The target was a BLUF domain-containing protein from Pirellulaceae.

Target sequence: MGQNNLENQLSRLIYCSETIKPLPMDGFMHIRRTTRDNNELNDITGLLAYGEGRFLQILEGSRDIVSETYARILDDPLHHSCCLIQFTSCSERFFDGWTMRHLTVQQDTLEQIGFFERFQPQLWSADRCLSFALKYSVWTGKNEADAHSALTAV

Starting minibinder sequence: GMEADFDFTNEEALQLAKMSIGNIIRLLRKIKNGEGDRERLRRRARYYFRIALRLMRAVERRKKSEEVEEEYRRILRILRILESIIKQ

Modelled complex:
Amino acid sequence: MGQNNLENQLSRLIYCSETIKPLPMDGFMHIRRTTRDNNELNDITGLLAYGEGRFLQILEGSRDIVSETYARILDDPLHHSCCLIQFTSCSERFFDGWTMRHLTVQQDTLEQIGFFERFQPQLWSADRCLSFALKYSVWTGKNEADAHSALTAV
Amino acid sequence: GMEADFDFTNEEALQLAKMSIGNIIRLLRKIKNGEGDRERLRRRARYYFRIALRLMRAVERRKKSEEVEEEYRRILRILRILESIIKQ
Repeated sequence: MGQNNLENQLSRLIYCSETIKPLPMDGFMHIRRTTRDNNELNDITGLLAYGEGRFLQILEGSRDIVSETYARILDDPLHHSCCLIQFTSCSERFFDGWTMRHLTVQQDTLEQIGFFERFQPQLWSADRCLSFALKYSVWTGKNEADAHSALTAV
Repeated sequence: GMEADFDFTNEEALQLAKMSIGNIIRLLRKIKNGEGDRERLRRRARYYFRIALRLMRAVERRKKSEEVEEEYRRILRILRILESIIKQ
């Protein structure tokens, strides 16, 4: 009983990576498949942002499963130059409105939320990554609440 | 629990809280109209509600002008109304 408590502790992992550009249809289908196969079966929630040939992903779930998920990501040929930004325990999920929320980063939208640099999450602190994710999520949420923006949600 | 030390000003936090309220209201309207999956929409409404609460807690803890304080109280009043609706 006691040993499993630490393995089941709710955790949040933030990483970024690069992909060989451009992102082809195979990459999009891989992202969708990974979201369904890994996240629904393993009670993982979070956010995946893509832009400028880079990913920023936030994973929330049990410590063991988030660790295993990140290990699979490191082995995934779609992901290159993976950089772990933060892996910490947490008391609540931030991004549990979806199984995995997908965001395409547009420079115009990035600037509208006050980010006047390019999308380069490898240069950001964990706090800045979380701020980006919350601001972008809230900003694009008004489009998702309308019928025409439902196609960007998972 | 977890400390959320986000990189934004009081004014940005209040603006994001207002935008989150807008998202909640649009989702509740969809639920009322029978549009889409009710439980999925309610889950998303709660998500934006929790974001707004986190932003409000950050503003509450910080030094603020009278103008910001008045806006904070207005937003908090709206969130208390929405809380009762979301819980139904």

All structures and binding outcomes here were predicted by computer, not measured.

The first candidate carried M2S+F6I+R54W. In the binder's N-terminal loop, M2 grazed target C90 and S91, and F6 lay against target F94 and L134. R54, on helix 2, formed a salt bridge with target E92 and contacted R93 and F94. The combination was expected to lower affinity for the target. W54 reached F94 and L134, but S2 and I6 made no lasting contact. Losing both the loop's grip and the salt bridge probably outweighed the new packing.

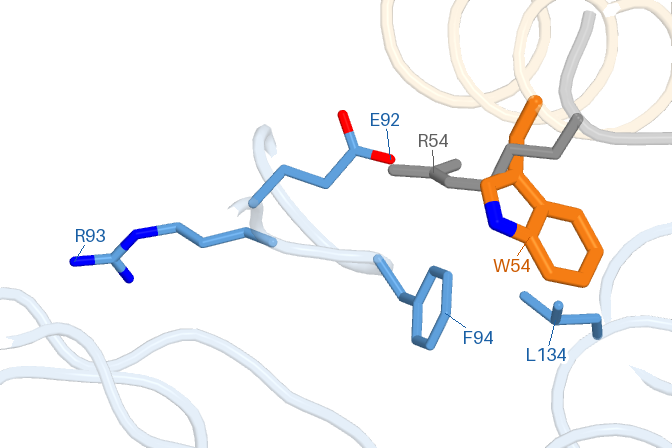
R54W beside target E92, R93, F94 and L134, with the old side chain gray, the new one orange and the target's residues blue. Dashes in these pictures mark polar contacts in a single prediction; only those that persist from model to model count as bonds in the text.

Next came A4P+R40I. Loop residue A4 rested on target F94, while R40, on helix 2, had no steady partner. Our model suggested that the pair enhanced recognition of the target, and this candidate became the parent for further mutation. P4 kept F94 and added target L130, whereas I40 stayed off the interface. Proline may have stiffened the loop while covering more hydrophobic surface, though it was not tested alone.

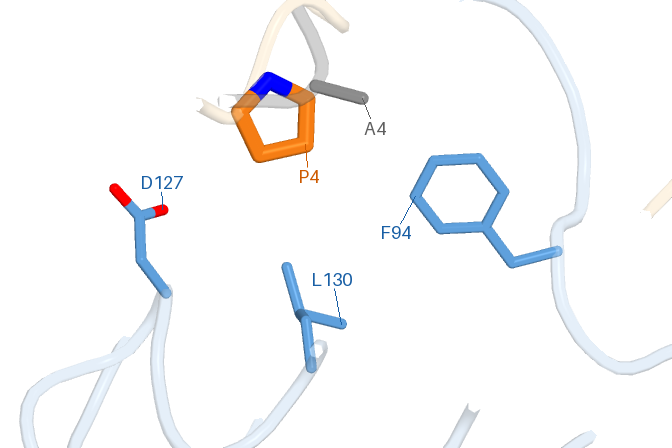
A4P with target F94, D127 and L130.

F6L+M19I changed two hydrophobic contacts: F6 with target F94, L130 and L134, and M19, on helix 1, with target V138 and W139. Put simply, the mutations were predicted to make the binder stick more tightly, and both were kept. L6 held L130 and L134, while I19 added target K142 to the methionine's partners. Either branched side chain may have fitted its patch better.

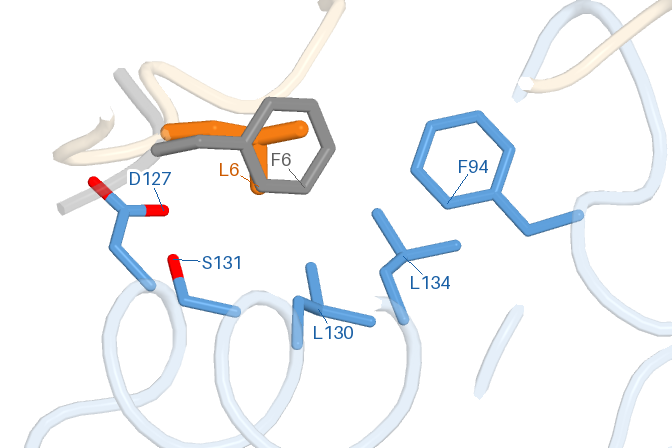
F6L with target F94, L130 and L134.

In L27N+L41R+Y48R, only Y48 had been a steady contact, lying on helix 2 against target W98 and V138. Engineered into the parent, these mutations greatly loosened predicted binding. No reliable complex emerged. Arginine may have been a poor substitute for the aromatic ring, or replacing two leucines with polar residues may have destabilized the binder's fold.

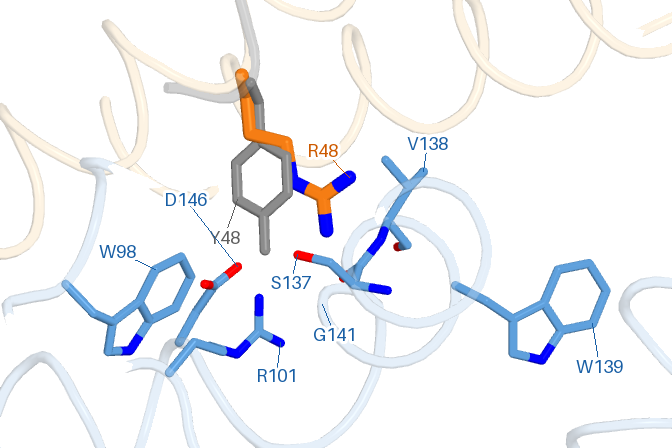
Y48R overlaid on the parent's pose, near target W98, R101 and V138.

D5E+Y47F altered a loop residue that brushed target D127 and a helix 2 tyrosine that sat against target F95, G97 and W98 and hydrogen-bonded to S137. The pair was expected to leave affinity essentially intact, and the parent stayed. E5 made a backbone hydrogen bond with D127. F47 lacked the hydroxyl but kept the ring's contacts and added packing with F94 and S137, suggesting that the ring mattered most.

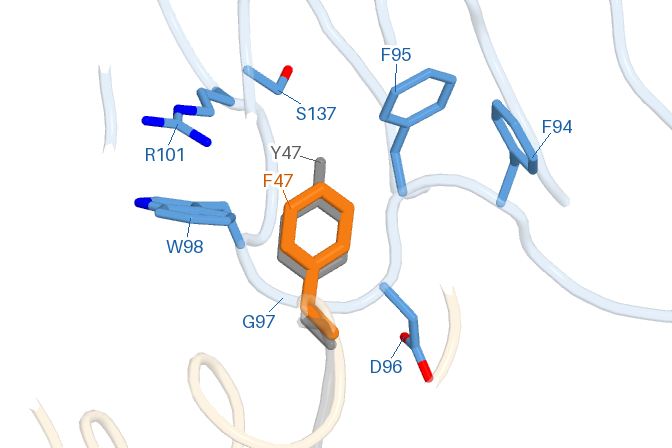
Y47F with target F94, F95, W98 and S137.

E12I+L41M+Y48L replaced a helix 1 glutamate paired with target K135, a leucine off the interface, and the tyrosine on target W98 and V138. Our model suggested that this severely hindered recognition. The binder's placement became too uncertain to assign contacts. Losing the salt bridge, the ring or both could have been responsible.

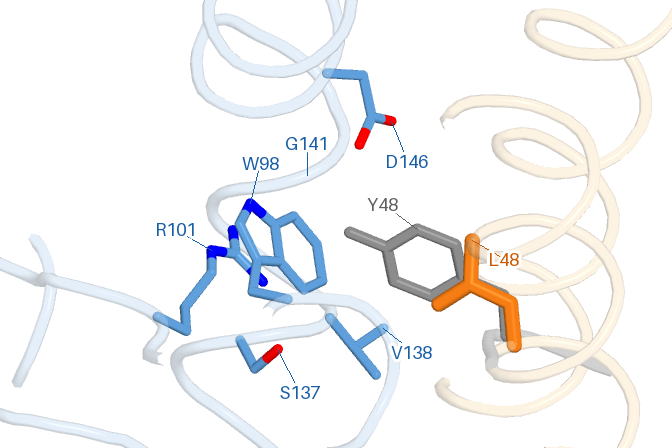
Y48L overlaid on the parent's pose, near target W98, R101 and V138.

L16T+Y47F combined removal of the Y47 hydroxyl, which bonded to target S137, with a change to helix 1, where L16 touched target K135 and V138. Put simply, the binder was predicted to stick about as before, so neither mutation was adopted. T16 held only V138, which binder S20 now also touched, and F47 lay against target F94, F95, W98 and S137. Small gains and losses apparently cancelled.

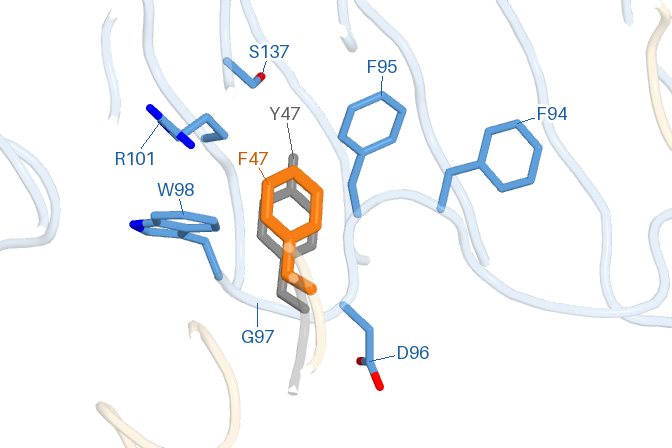
Y47F with target F94, F95, W98 and S137.

D5K+D7N+Y48H involved D5, at the edge of target D127; D7, which formed a salt bridge with target R128 and a backbone hydrogen bond with S131; and Y48, on target W98 and V138. In the parent, these mutations loosened computed binding. K5 made a backbone hydrogen bond with D127, but N7 lost both interactions and H48 only skimmed the surface. Binder I51 also left V138. The missing negative charge and smaller ring were both plausible causes.

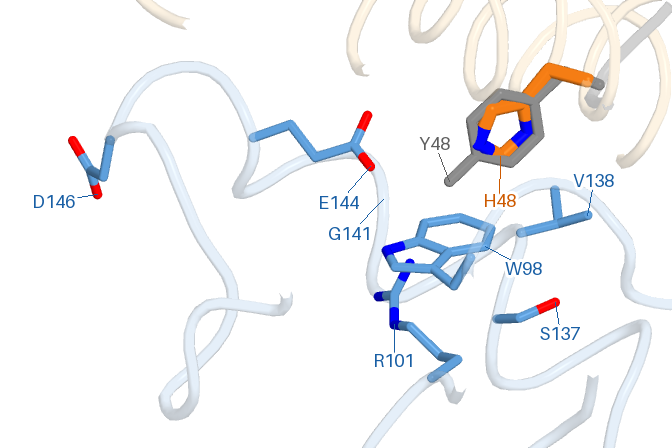
Y48H with target W98, S137, V138 and E144.

L16T+Y47F+R54I revisited L16, on target K135 and V138, and Y47, on the patch around target W98. It also replaced R54, which paired with target E92 and leaned on F94. The set was expected to raise affinity, and all three entered the parent. T16 kept both partners, F47 added F94, and I54 retained F94 without the salt bridge. Because L16T+Y47F alone had been neutral, R54I made the difference in this background. A compact hydrophobic side chain probably suited F94 better than flexible arginine, and perhaps better than the bulky tryptophan tried earlier.

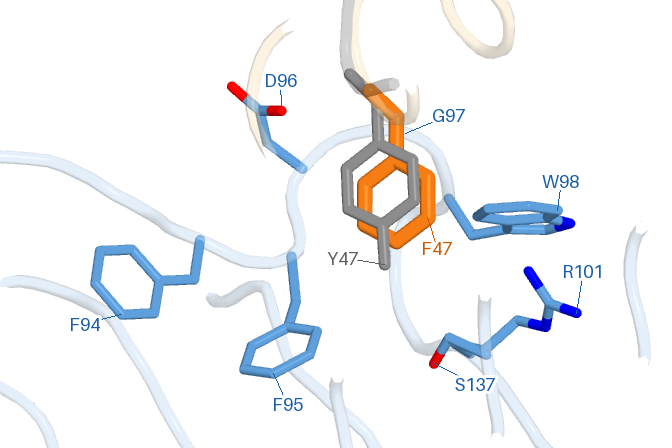
Y47F with target F94, F95, W98 and S137.

K18P+K30S+I51A changed two helix 1 lysines, K18 off the interface and K30 just reaching target E144 and A145, along with I51, which pressed on target L134 and V138 from helix 2. Our model suggested that recognition suffered badly. It found no dependable binding arrangement. Proline could have disrupted helix 1, and alanine could have left a gap over the hydrophobic patch.

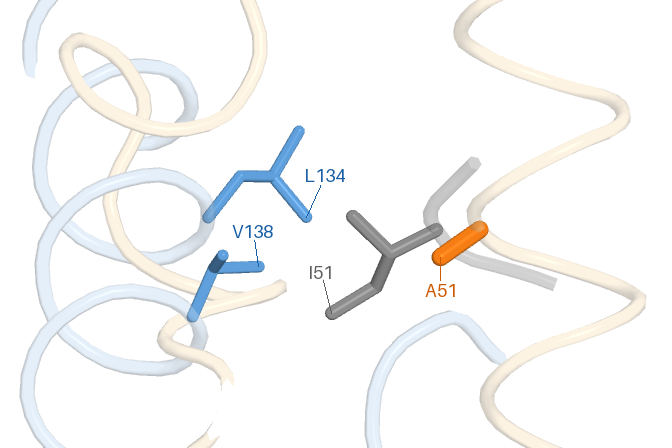
I51A overlaid on the parent's pose, beside target L134 and V138.

Q15E+K30R also lay on helix 1, where Q15 had no steady partner and K30 grazed target E144 and A145. Put simply, the binder was predicted to stick much as before, and the parent was retained. E15 remained uninvolved, and R30 only brushed the same residues plus A147. Both positions seemed too peripheral for these modest changes to matter.

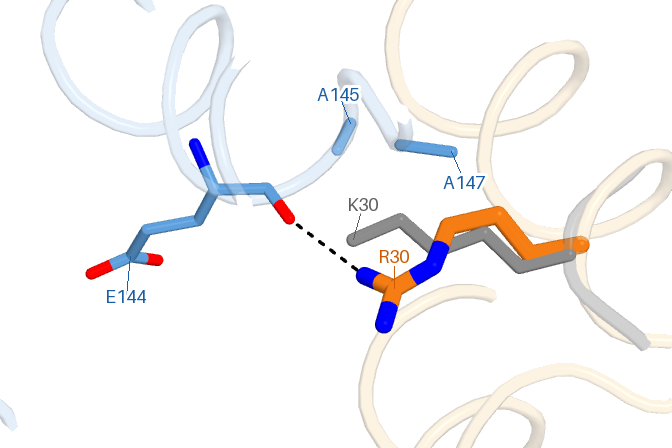
K30R with target E144, A145 and A147.

S20L+N23D changed S20, which touched target V138, and N23, which hydrogen-bonded to the backbone of target V138 and K142 and rested on G141. Introduced into the parent, the pair sharply loosened predicted binding. L20 still touched V138, but D23 lost its contacts and binder I19 slipped off V138. Unlike asparagine, aspartate cannot donate side-chain hydrogen bonds to backbone carbonyls, a likely explanation, although the larger leucine may also have displaced the helix.

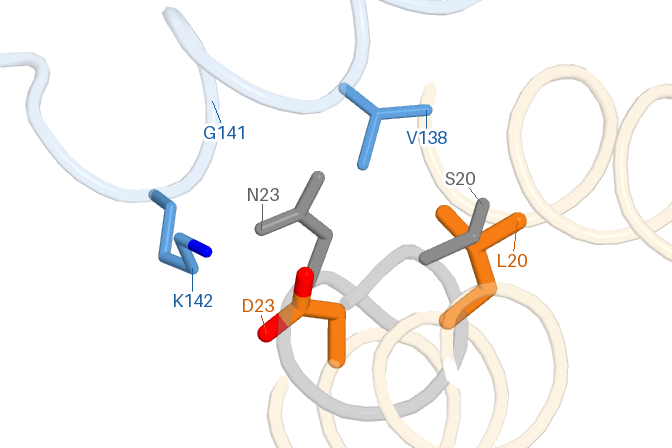
N23D and S20L with target V138, G141 and K142.

L6I+F47D replaced the leucine on target L130 and L134 and the ring spanning target F94, F95, G97, W98 and S137. The pair was expected to lower affinity steeply. I6 touched only target S131, and D47 made just a hydrogen bond to the G97 backbone. A small charged residue probably could not cover this aromatic patch. Isoleucine also missed L134 for a second time, hinting that shape mattered at position 6.

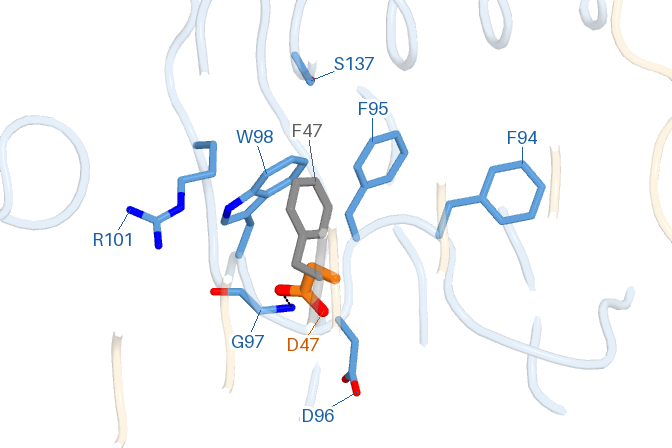
F47D with target F94, F95, G97 and W98.

In F8L+R44N+F49L, loop residue F8 had touched target S131 and K135. On helix 2, R44 had leaned on target W98 and F49 had no steady partner. Our model suggested that the set enhanced recognition, making it the new parent. L8 kept only S131, N44 stayed on W98, and L49 remained off the interface. Binder L6 gained a backbone hydrogen bond with S131 and F47 reached target R101, but other contacts disappeared, so the contacts did not clearly explain the gain.

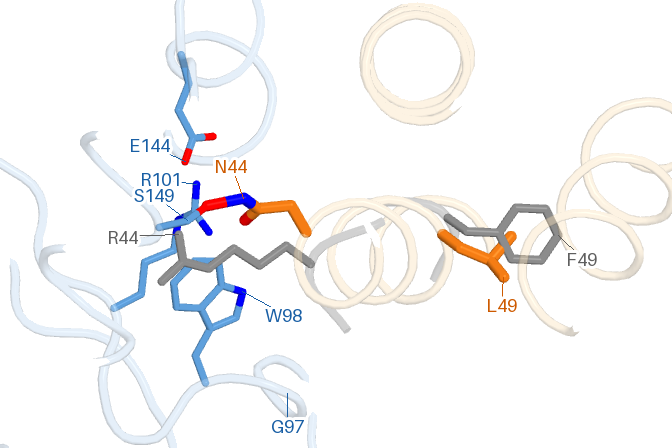
R44N and F49L with target G97, W98 and R101.

I19Y+F47W+R50E changed I19, on target V138, W139 and K142, and F47, on target F95, W98, R101 and S137. It also reversed the charge of R50, on helix 2, which formed salt bridges with target E92 and D96. Put simply, the binder was predicted to stick less tightly. W47 kept its partners and added a hydrogen bond to the target F94 backbone, but Y19 held only W139 and E50 lost all steady contact. Placing glutamate beside two acidic residues was a likely liability.

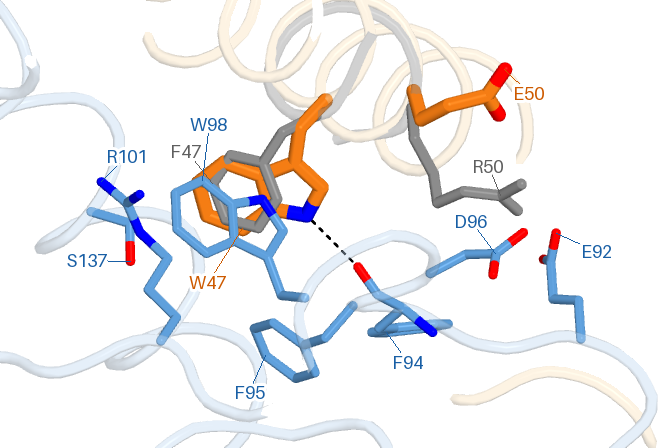
F47W and R50E with target E92, F95, D96 and W98.

The best design was therefore the parent that had accumulated A4P+R40I, F6L+M19I, L16T+Y47F+R54I and F8L+R44N+F49L. Its interface was confidently modelled, and its predicted binding was far better than the starting design's.

Final minibinder sequence: GMEPDLDLTNEEALQTAKISIGNIIRLLRKIKNGEGDREILRRNARFYLRIALILMRAVERRKKSEEVEEEYRRILRILRILESIIKQ

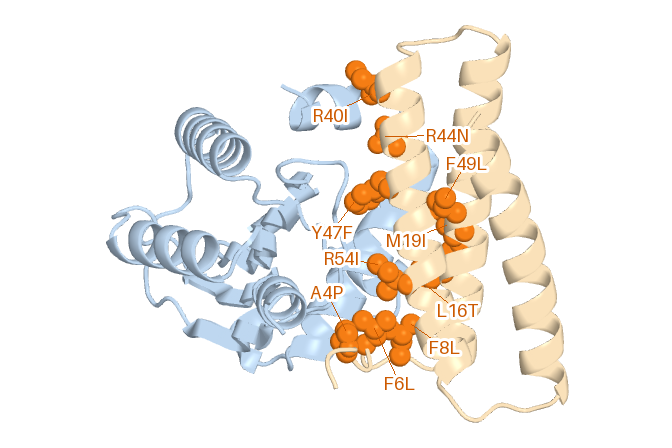
The whole final complex, with the target pale blue, the binder pale orange and side chains that differ from the start as orange spheres.

Overall, the predictions favored hydrophobic packing bordered by matched polar contacts, although most mutations were tested only in groups. Binder P4, L6, I51 and I54 covered target F94, L130 and L134, while I19 lay on V138 and W139. Position 47 suited an aromatic ring against target F95 and W98, with no apparent need for a hydroxyl. Tyrosine was preferred at 48, beside target V138 and R101, as every candidate replacing it fared worse.

Around that core, the models favored binder N23 for bonding to the target backbone, acidic D7 and E12 opposite target R128 and K135, and basic R50 opposite target E92 and D96. They argued against acidic residues at binder positions 23, 47 and 50, isoleucine at 6, a shortened side chain at 51, and proline within helix 1.